A lysine stands at the start of a helix in the target, a STAS/SEC14 domain-containing protein, with a threonine-bearing loop just before it and acidic and nonpolar side chains along the turns that follow. The binder, an antibody Fv, is modelled across this surface. All structures and binding outcomes described here come from computation, not measurement.

Target sequence: MFEKLSESSGNVIGYKAVGKITGADYEKLEPEVEELVKQEGNIRMLLDLEFDSVTAKAMESDLAFGHKFHKNIDKLAIVGDRKWEEWMASMAEKLFAREAKHFHTADINAAWTWLRGN

Starting Fv: VH: EVQLVQSGAEVKKPGASVKVSCKASGYTFTDHFIHWVRQAPGQGLEWIGGILPFYGFPFYRRKFQGRVTMTADTSTSTVYMELSSLRSEDTAVYYCARLLDEEAGFGYWGQGTLVTVSS VL: DVQVTQSPSSLSASVGDRVTITCRSSESMEDLSPFSFLSWYLHKPGKAPQLLIYETSNRASGVPDRFSGSGSGTDFTLTISSLQPEDFATYYCQQRFYGTSTFGQGTKVEIK

Predicted starting complex, target first:
Amino acid sequence: MFEKLSESSGNVIGYKAVGKITGADYEKLEPEVEELVKQEGNIRMLLDLEFDSVTAKAMESDLAFGHKFHKNIDKLAIVGDRKWEEWMASMAEKLFAREAKHFHTADINAAWTWLRGN
Amino acid sequence: EVQLVQSGAEVKKPGASVKVSCKASGYTFTDHFIHWVRQAPGQGLEWIGGILPFYGFPFYRRKFQGRVTMTADTSTSTVYMELSSLRSEDTAVYYCARLLDEEAGFGYWGQGTLVTVSS
Amino acid sequence: DVQVTQSPSSLSASVGDRVTITCRSSESMEDLSPFSFLSWYLHKPGKAPQLLIYETSNRASGVPDRFSGSGSGTDFTLTISSLQPEDFATYYCQQRFYGTSTFGQGTKVEIK
Repeated sequence: MFEKLSESSGNVIGYKAVGKITGADYEKLEPEVEELVKQEGNIRMLLDLEFDSVTAKAMESDLAFGHKFHKNIDKLAIVGDRKWEEWMASMAEKLFAREAKHFHTADINAAWTWLRGN
Repeated sequence: EVQLVQSGAEVKKPGASVKVSCKASGYTFTDHFIHWVRQAPGQGLEWIGGILPFYGFPFYRRKFQGRVTMTADTSTSTVYMELSSLRSEDTAVYYCARLLDEEAGFGYWGQGTLVTVSS
Repeated sequence: DVQVTQSPSSLSASVGDRVTITCRSSESMEDLSPFSFLSWYLHKPGKAPQLLIYETSNRASGVPDRFSGSGSGTDFTLTISSLQPEDFATYYCQQRFYGTSTFGQGTKVEIK
């Protein structure tokens, strides 16, 4: 599931992904992000990837989510310590956000600073 | 019950285009990608691409880029696959397909549409 | 792109035989995890493909328990423990990565 992070404020929103990520988790995530885009315009997002697994439907939902919001996400921070998360950030910069960057979990405070900076 | 119903067989000449339809029912049409897979005579299955109907967001195998166009009509719950500049090797049965559920490969298939390209 | 290669291309067998089909991926599934999935299909002429196995080893609903899947890394196997008359068909592995898909070239199982 996606848990909204308390550091979220203004046009900056963060989520921690935990456990098994399903298509239904994206059904909950999408309206929250859509409402923020309506309120704030373009946004900046942090994803703290601490999930155990993802489903095939969740991967399709992720593509759909990225396509829906790619023009609305100015910066995307991918936080995690696994090798594929670096690859995911590189792909996301092409498909899901204007700019995307990977941070290790120990550097999550730098990720928040980067999202709030110009 | 999830169903995918395709349009009927087509005979085309080389250089023409073909447009195959796939009408979906039994689920929320806009929430799922529809994929296209073909099988030429004596050949294996070949994935062509997919589309997410809500956004009209297509995703094509590189081999087909420039010749394939996928579209969706949400008012009729129908996906279309158009293949242009047809060649004889495009003679195949064309299938639309959807994931079975959260964890699955393609569990729902259309009945197939035979496209024959002959001079 | 990730490619998958099946072996053998065809085989002849009798009812009751144990049949093994292999699928080899050009990329290790561990290197593509968690976004990579391997599935097996049965295909008969004039019919749509039928999903047999998803995520390496899980049988789809209604698939007999004589079908099993296994594997890791680059090497995956479909086993039919006791071949039945309805099992003479062509079998395909499929690797999905994120939103893309690649099928093996197929294995035709014919009556001996």

Residues are numbered sequentially along each chain, not by an antibody scheme. Binder residues are labelled VH or VL, and unlabelled residues belong to the target. Each candidate is compared with the baseline, the best design up to that point.

The first candidate, VH His32Asn, replaces a CDR-H1 histidine that rests against target Lys57. Computed binding is essentially unchanged, and the starting design remains the baseline. The asparagine hydrogen-bonds to Lys57, apparently an even trade for the packing of the ring.

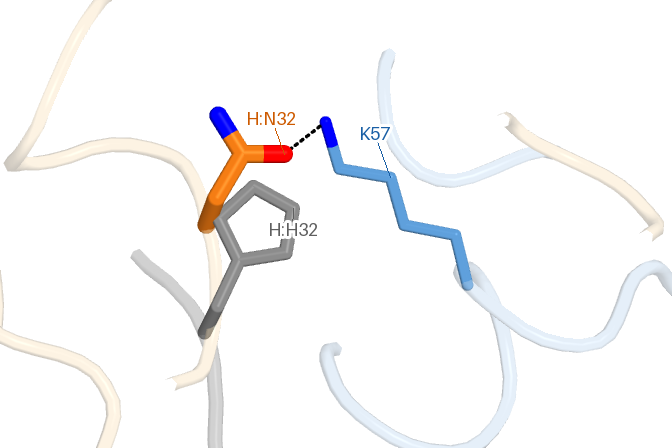
VH His32Asn beside Lys57, with the old side chain in gray, the new one in orange and the target in blue. Throughout, dashed lines are the polar contacts of just the one model drawn; the text counts only contacts that most of the models share.

VH His32Asp replaces the same histidine next to Lys57 with an acid. This edit is predicted to stabilize the complex and enters the baseline. The aspartate forms a salt bridge with Lys57, while VL Arg96 gains contact with Met59. Because the similarly sized but neutral asparagine makes no difference, the negative charge is the likely source of the gain.

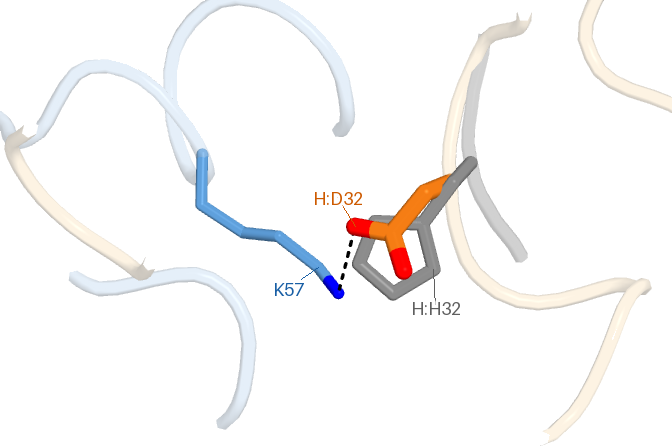
VH His32Asp with target Lys57.

VH Leu52Asp + Phe54Lys alters CDR-H2, where the leucine lies against Ala64 and the phenylalanine only grazes Glu30. Computed binding goes up, and both edits are carried forward. The aspartate keeps the Ala64 contact, the lysine forms a salt bridge with Glu30, and VL Arg96 leaves Met59. The new charge pair is a plausible cause, but neither edit is tested alone, so the credit cannot be divided.

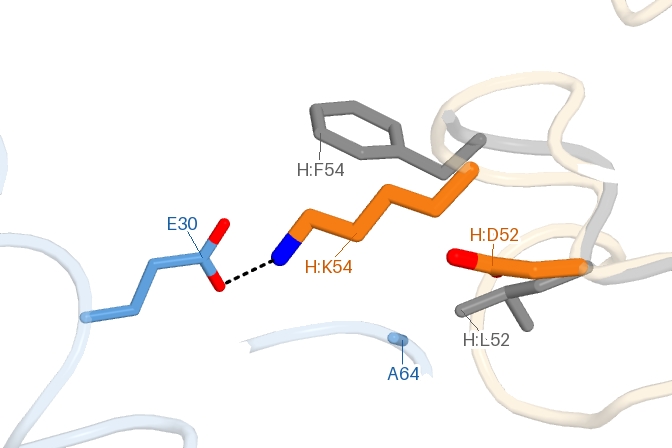
VH Leu52Asp + Phe54Lys with target Glu30 and Ala64.

VH Glu102Ser shortens a CDR-H3 glutamate that fits against Thr22, Thr55 and Lys57. The glutamate hydrogen-bonds to Thr55 and the Gly23 backbone, and its own backbone bonds to that of Ala56 and Lys57. The edit is predicted to destabilize the complex and is dropped. Serine only brushes Thr55 and Lys57, and packing is also lost between VH Asp52 and Ala64 and between VH Tyr55 and Glu30. The side chain is probably too short to reach the glutamate's partners.

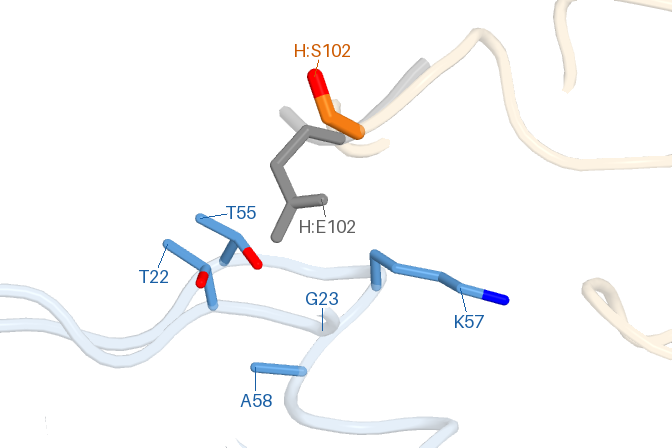
VH Glu102Ser with target Thr22, Gly23, Thr55, Lys57 and Ala58.

In VH Phe57Leu, a branched side chain replaces a CDR-H2 ring lying against His67 and Lys68. Computed binding goes down, so the phenylalanine stays. Leucine retains His67 but not Lys68, and some CDR-L1 contacts rearrange. A broad, flat ring may cover this part of the helix better than leucine can.

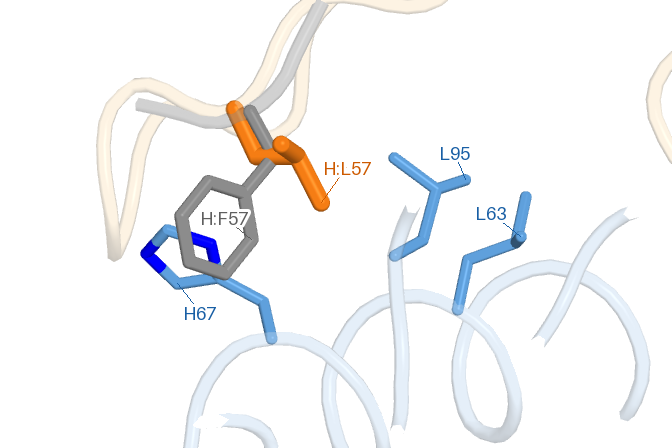
VH Phe57Leu with target Leu63, His67 and Leu95, the old binder superimposed on the new pose.

VH Glu102Asn puts a shorter, neutral amide in place of the glutamate that bonds to Gly23 and Thr55. Computed binding falls sharply, and the baseline stands. The model yields no reliable placement, so new contacts cannot be described. Hydrogen-bonding ability alone seems insufficient without the reach or charge of glutamate.

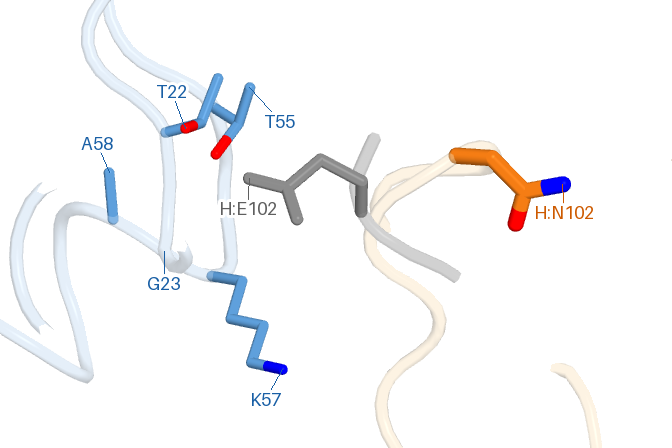
VH Glu102Asn with target Thr22, Gly23, Thr55, Lys57 and Ala58.

VH Phe57Tyr adds a hydroxyl to the ring that contacts His67 and Lys68. The predicted stability of the complex is about the same, and the edit is not kept. Tyrosine preserves these contacts, and VH Phe33 gains a backbone hydrogen bond with Glu60. Taken with the leucine result, this suggests that the aromatic ring is what matters here.

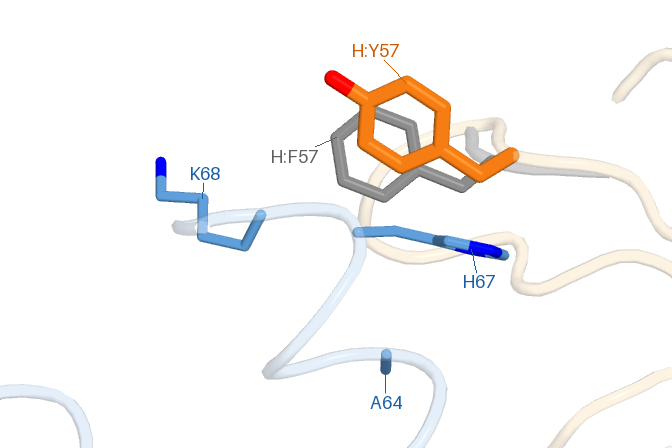
VH Phe57Tyr with target Ala64, His67 and Lys68.

VH Glu102Leu substitutes a nonpolar side chain for the glutamate held among Thr22, Gly23, Thr55 and Lys57. It is predicted to destabilize the complex severely and is discarded. As with asparagine, the modelled arrangement is too uncertain to interpret. Leucine has no side-chain hydrogen bonds to offer, and all three replacements are consistent with a need for a carboxylate at glutamate's reach.

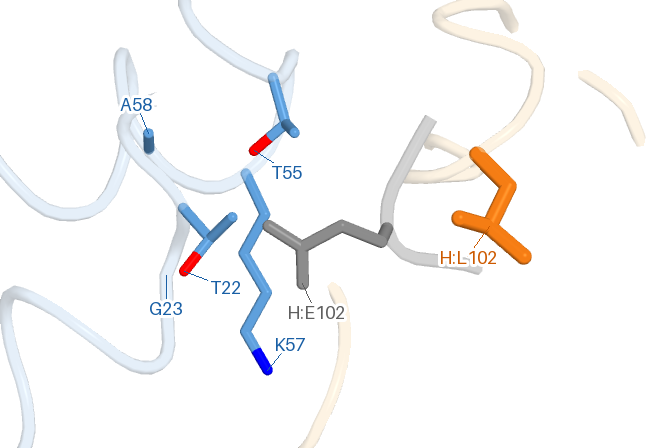
VH Glu102Leu with target Thr22, Gly23, Thr55, Lys57 and Ala58.

In CDR-L1, VL Phe35Thr removes a ring that sits against Val54, Met59, Trp84 and Met88. Computed binding holds level, leaving the baseline as it is. Threonine touches Val54 and hydrogen-bonds to its backbone, while VH Asp52 loses contact with Ala64. The new bond may offset the lost nonpolar packing.

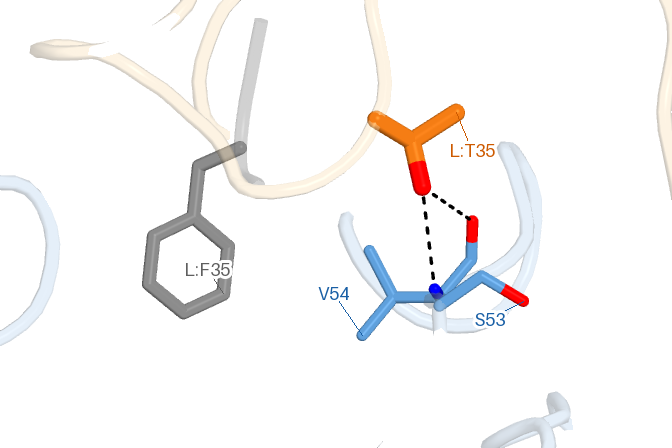
VL Phe35Thr with target Ser53 and Val54, the old binder superimposed on the new pose.

VH Asp31Tyr replaces a CDR-H1 aspartate that lies near the like-charged Glu27 and makes a backbone hydrogen bond with Lys57. No appreciable change in binding is predicted, and the aspartate is retained. Tyrosine keeps the backbone bond and removes the like-charge pairing, and VL Arg96 regains Met59. Any repulsion from Glu27 therefore appears to cost little.

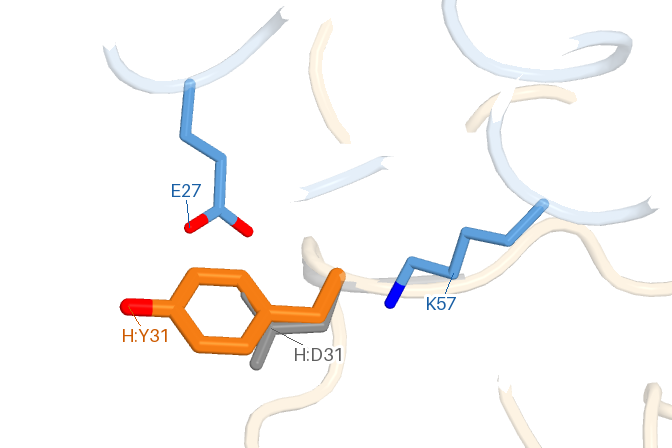
VH Asp31Tyr with target Glu27 and Lys57.

VL Ser33Gly removes a CDR-L1 side chain in marginal contact with Trp84. Computed binding goes up, and this candidate becomes the baseline. Glycine is just as peripheral to Trp84, while nearby VL Phe35 exchanges its contact with Trp84 for one with Asp62. These contacts do not clearly explain the gain, though the backbone freedom of glycine may let the loop settle more comfortably.

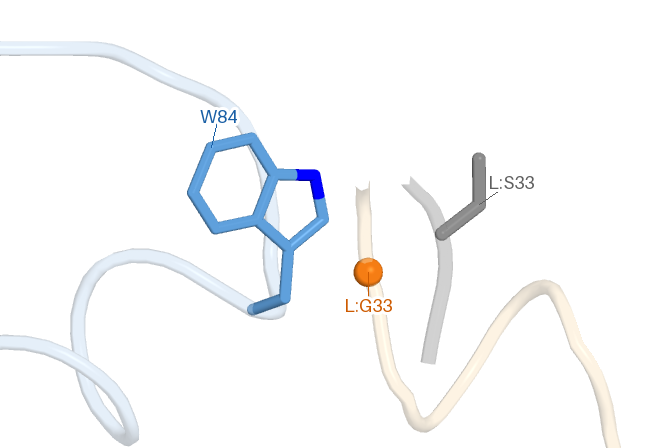
VL Ser33Gly with target Trp84.

VH Leu99Glu introduces an acid where a CDR-H3 leucine meets Ala56, Lys57 and Glu60. The complex is predicted to be strongly destabilized, so the leucine stays. The glutamate touches Lys57 but sits close to Glu60, and the Fv shifts, losing the VH Lys54 salt bridge to Glu30 and the VH Tyr55 hydrogen bond to Lys68. Repulsion from Glu60 and the cost of burying a charge probably outweigh the contacts gained elsewhere. Nearness to Lys57 is evidently not enough to make an acid favorable.

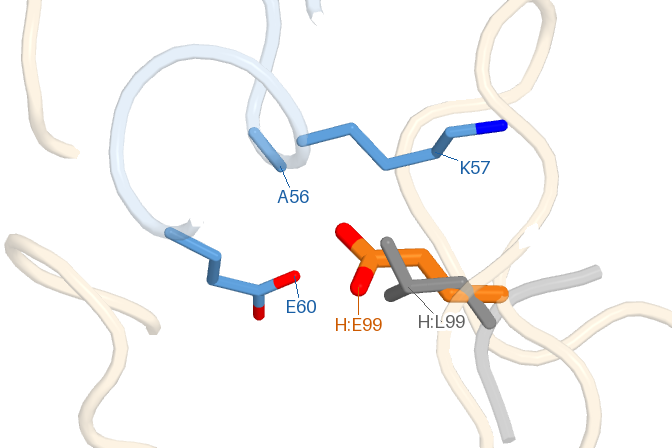
VH Leu99Glu with target Ala56, Lys57 and Glu60.

VH Phe33Trp enlarges a CDR-H1 ring seated against Glu60, Leu63 and Ala64. Computed binding drops steeply, and the edit is rejected. Of those partners, tryptophan keeps only Glu60. VH Asp101 gains hydrogen bonds to Thr55 and the Lys57 backbone, but the CDR-H2 salt bridge to Glu30 and hydrogen bond to Lys68 are lost. The indole is probably too bulky for this seat and disturbs the neighboring loop.

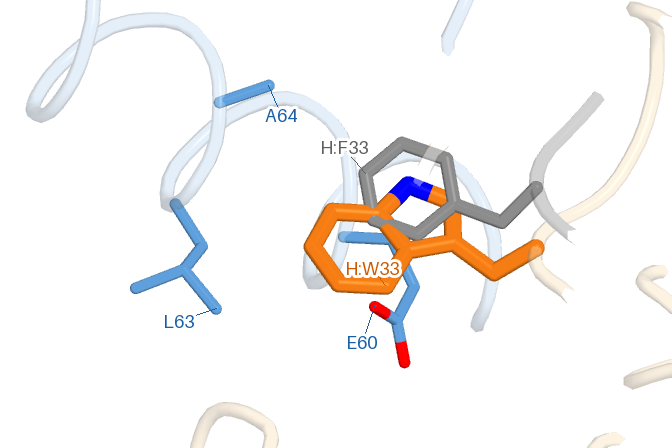
VH Phe33Trp with target Glu60, Leu63 and Ala64.

VL Glu30Asp shortens a CDR-L1 acid that only skims Trp84. The edit is predicted to be neutral and is not adopted. The aspartate has no consistent partner on the target, which fits a position that contributes little with either residue.

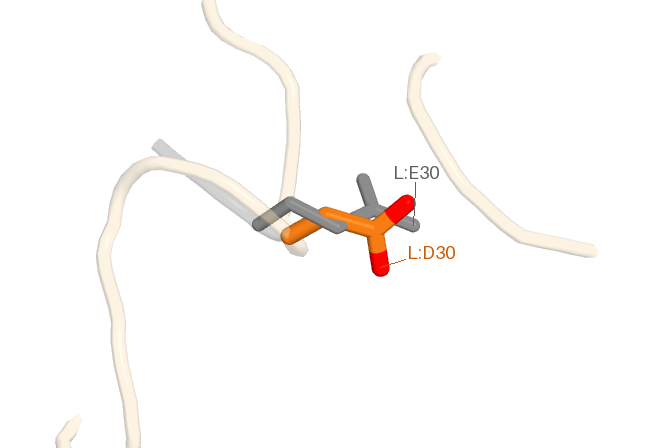
VL Glu30Asp, with no target residue near enough to be drawn.

VH Phe59Pro replaces a CDR-H2 ring that leans on Leu63. Computed binding stays about where it is, and the baseline is kept. Proline makes no lasting target contact. VH Phe57 picks up Leu63 and VH Tyr55 picks up Ala64, at the expense of the former's packing and the latter's hydrogen bond with Lys68. These neighbors may compensate for the missing ring.

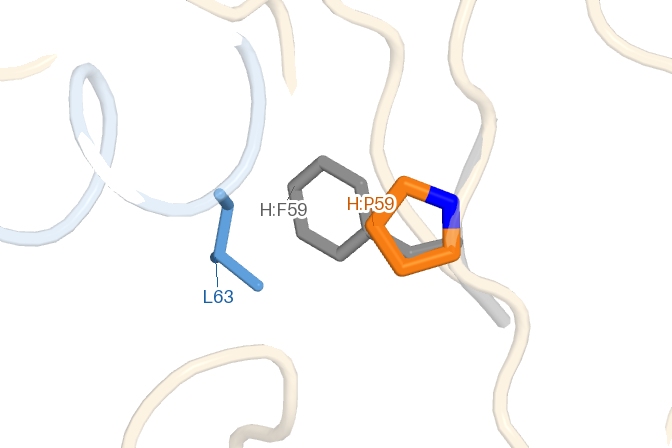
VH Phe59Pro with target Leu63.

The best design overall combines VH His32Asp + Leu52Asp + Phe54Lys with VL Ser33Gly. Its computed binding is far better than that of the starting Fv, and its interface is predicted with confidence.

Final Fv: VH: EVQLVQSGAEVKKPGASVKVSCKASGYTFTDDFIHWVRQAPGQGLEWIGGIDPKYGFPFYRRKFQGRVTMTADTSTSTVYMELSSLRSEDTAVYYCARLLDEEAGFGYWGQGTLVTVSS VL: DVQVTQSPSSLSASVGDRVTITCRSSESMEDLGPFSFLSWYLHKPGKAPQLLIYETSNRASGVPDRFSGSGSGTDFTLTISSLQPEDFATYYCQQRFYGTSTFGQGTKVEIK

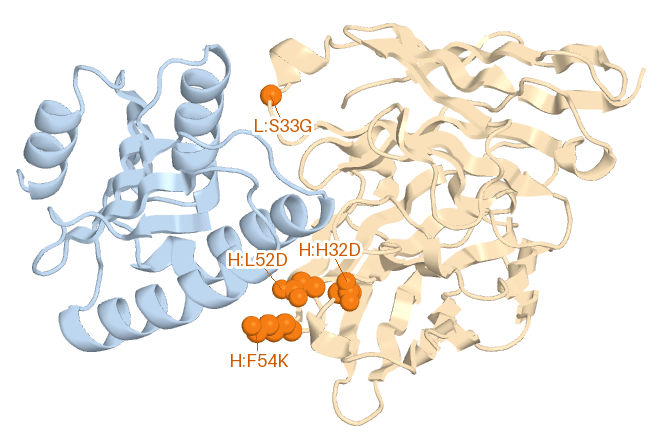
The whole final complex, with the target in pale blue, the binder in pale orange and the side chains that differ from the start as orange spheres.

Against this target, the predictions favor a glutamate at VH 102 to hydrogen-bond with Gly23 and Thr55, and an aspartate at VH 32 to pair with Lys57. Along the helix they favor closely fitted nonpolar groups: leucine at VH 99, phenylalanine at VH 33, and phenylalanine or tyrosine at VH 57. They also favor VH Asp52 together with VH Lys54, which pairs with Glu30, and glycine at VL 33. The modelled interface further includes VH His35 with Glu60, VH Glu103 with Lys20 and VL Tyr98 with Asp62, although no edit tests their importance.

VH 31, VH 59, VL 30 and VL 35 each tolerate the one replacement tried. The changes to avoid, by these predictions, are a shorter or uncharged side chain at VH 102, an acid at VH 99 beside Glu60, a larger ring at VH 33, and loss of the aromatic ring at VH 57.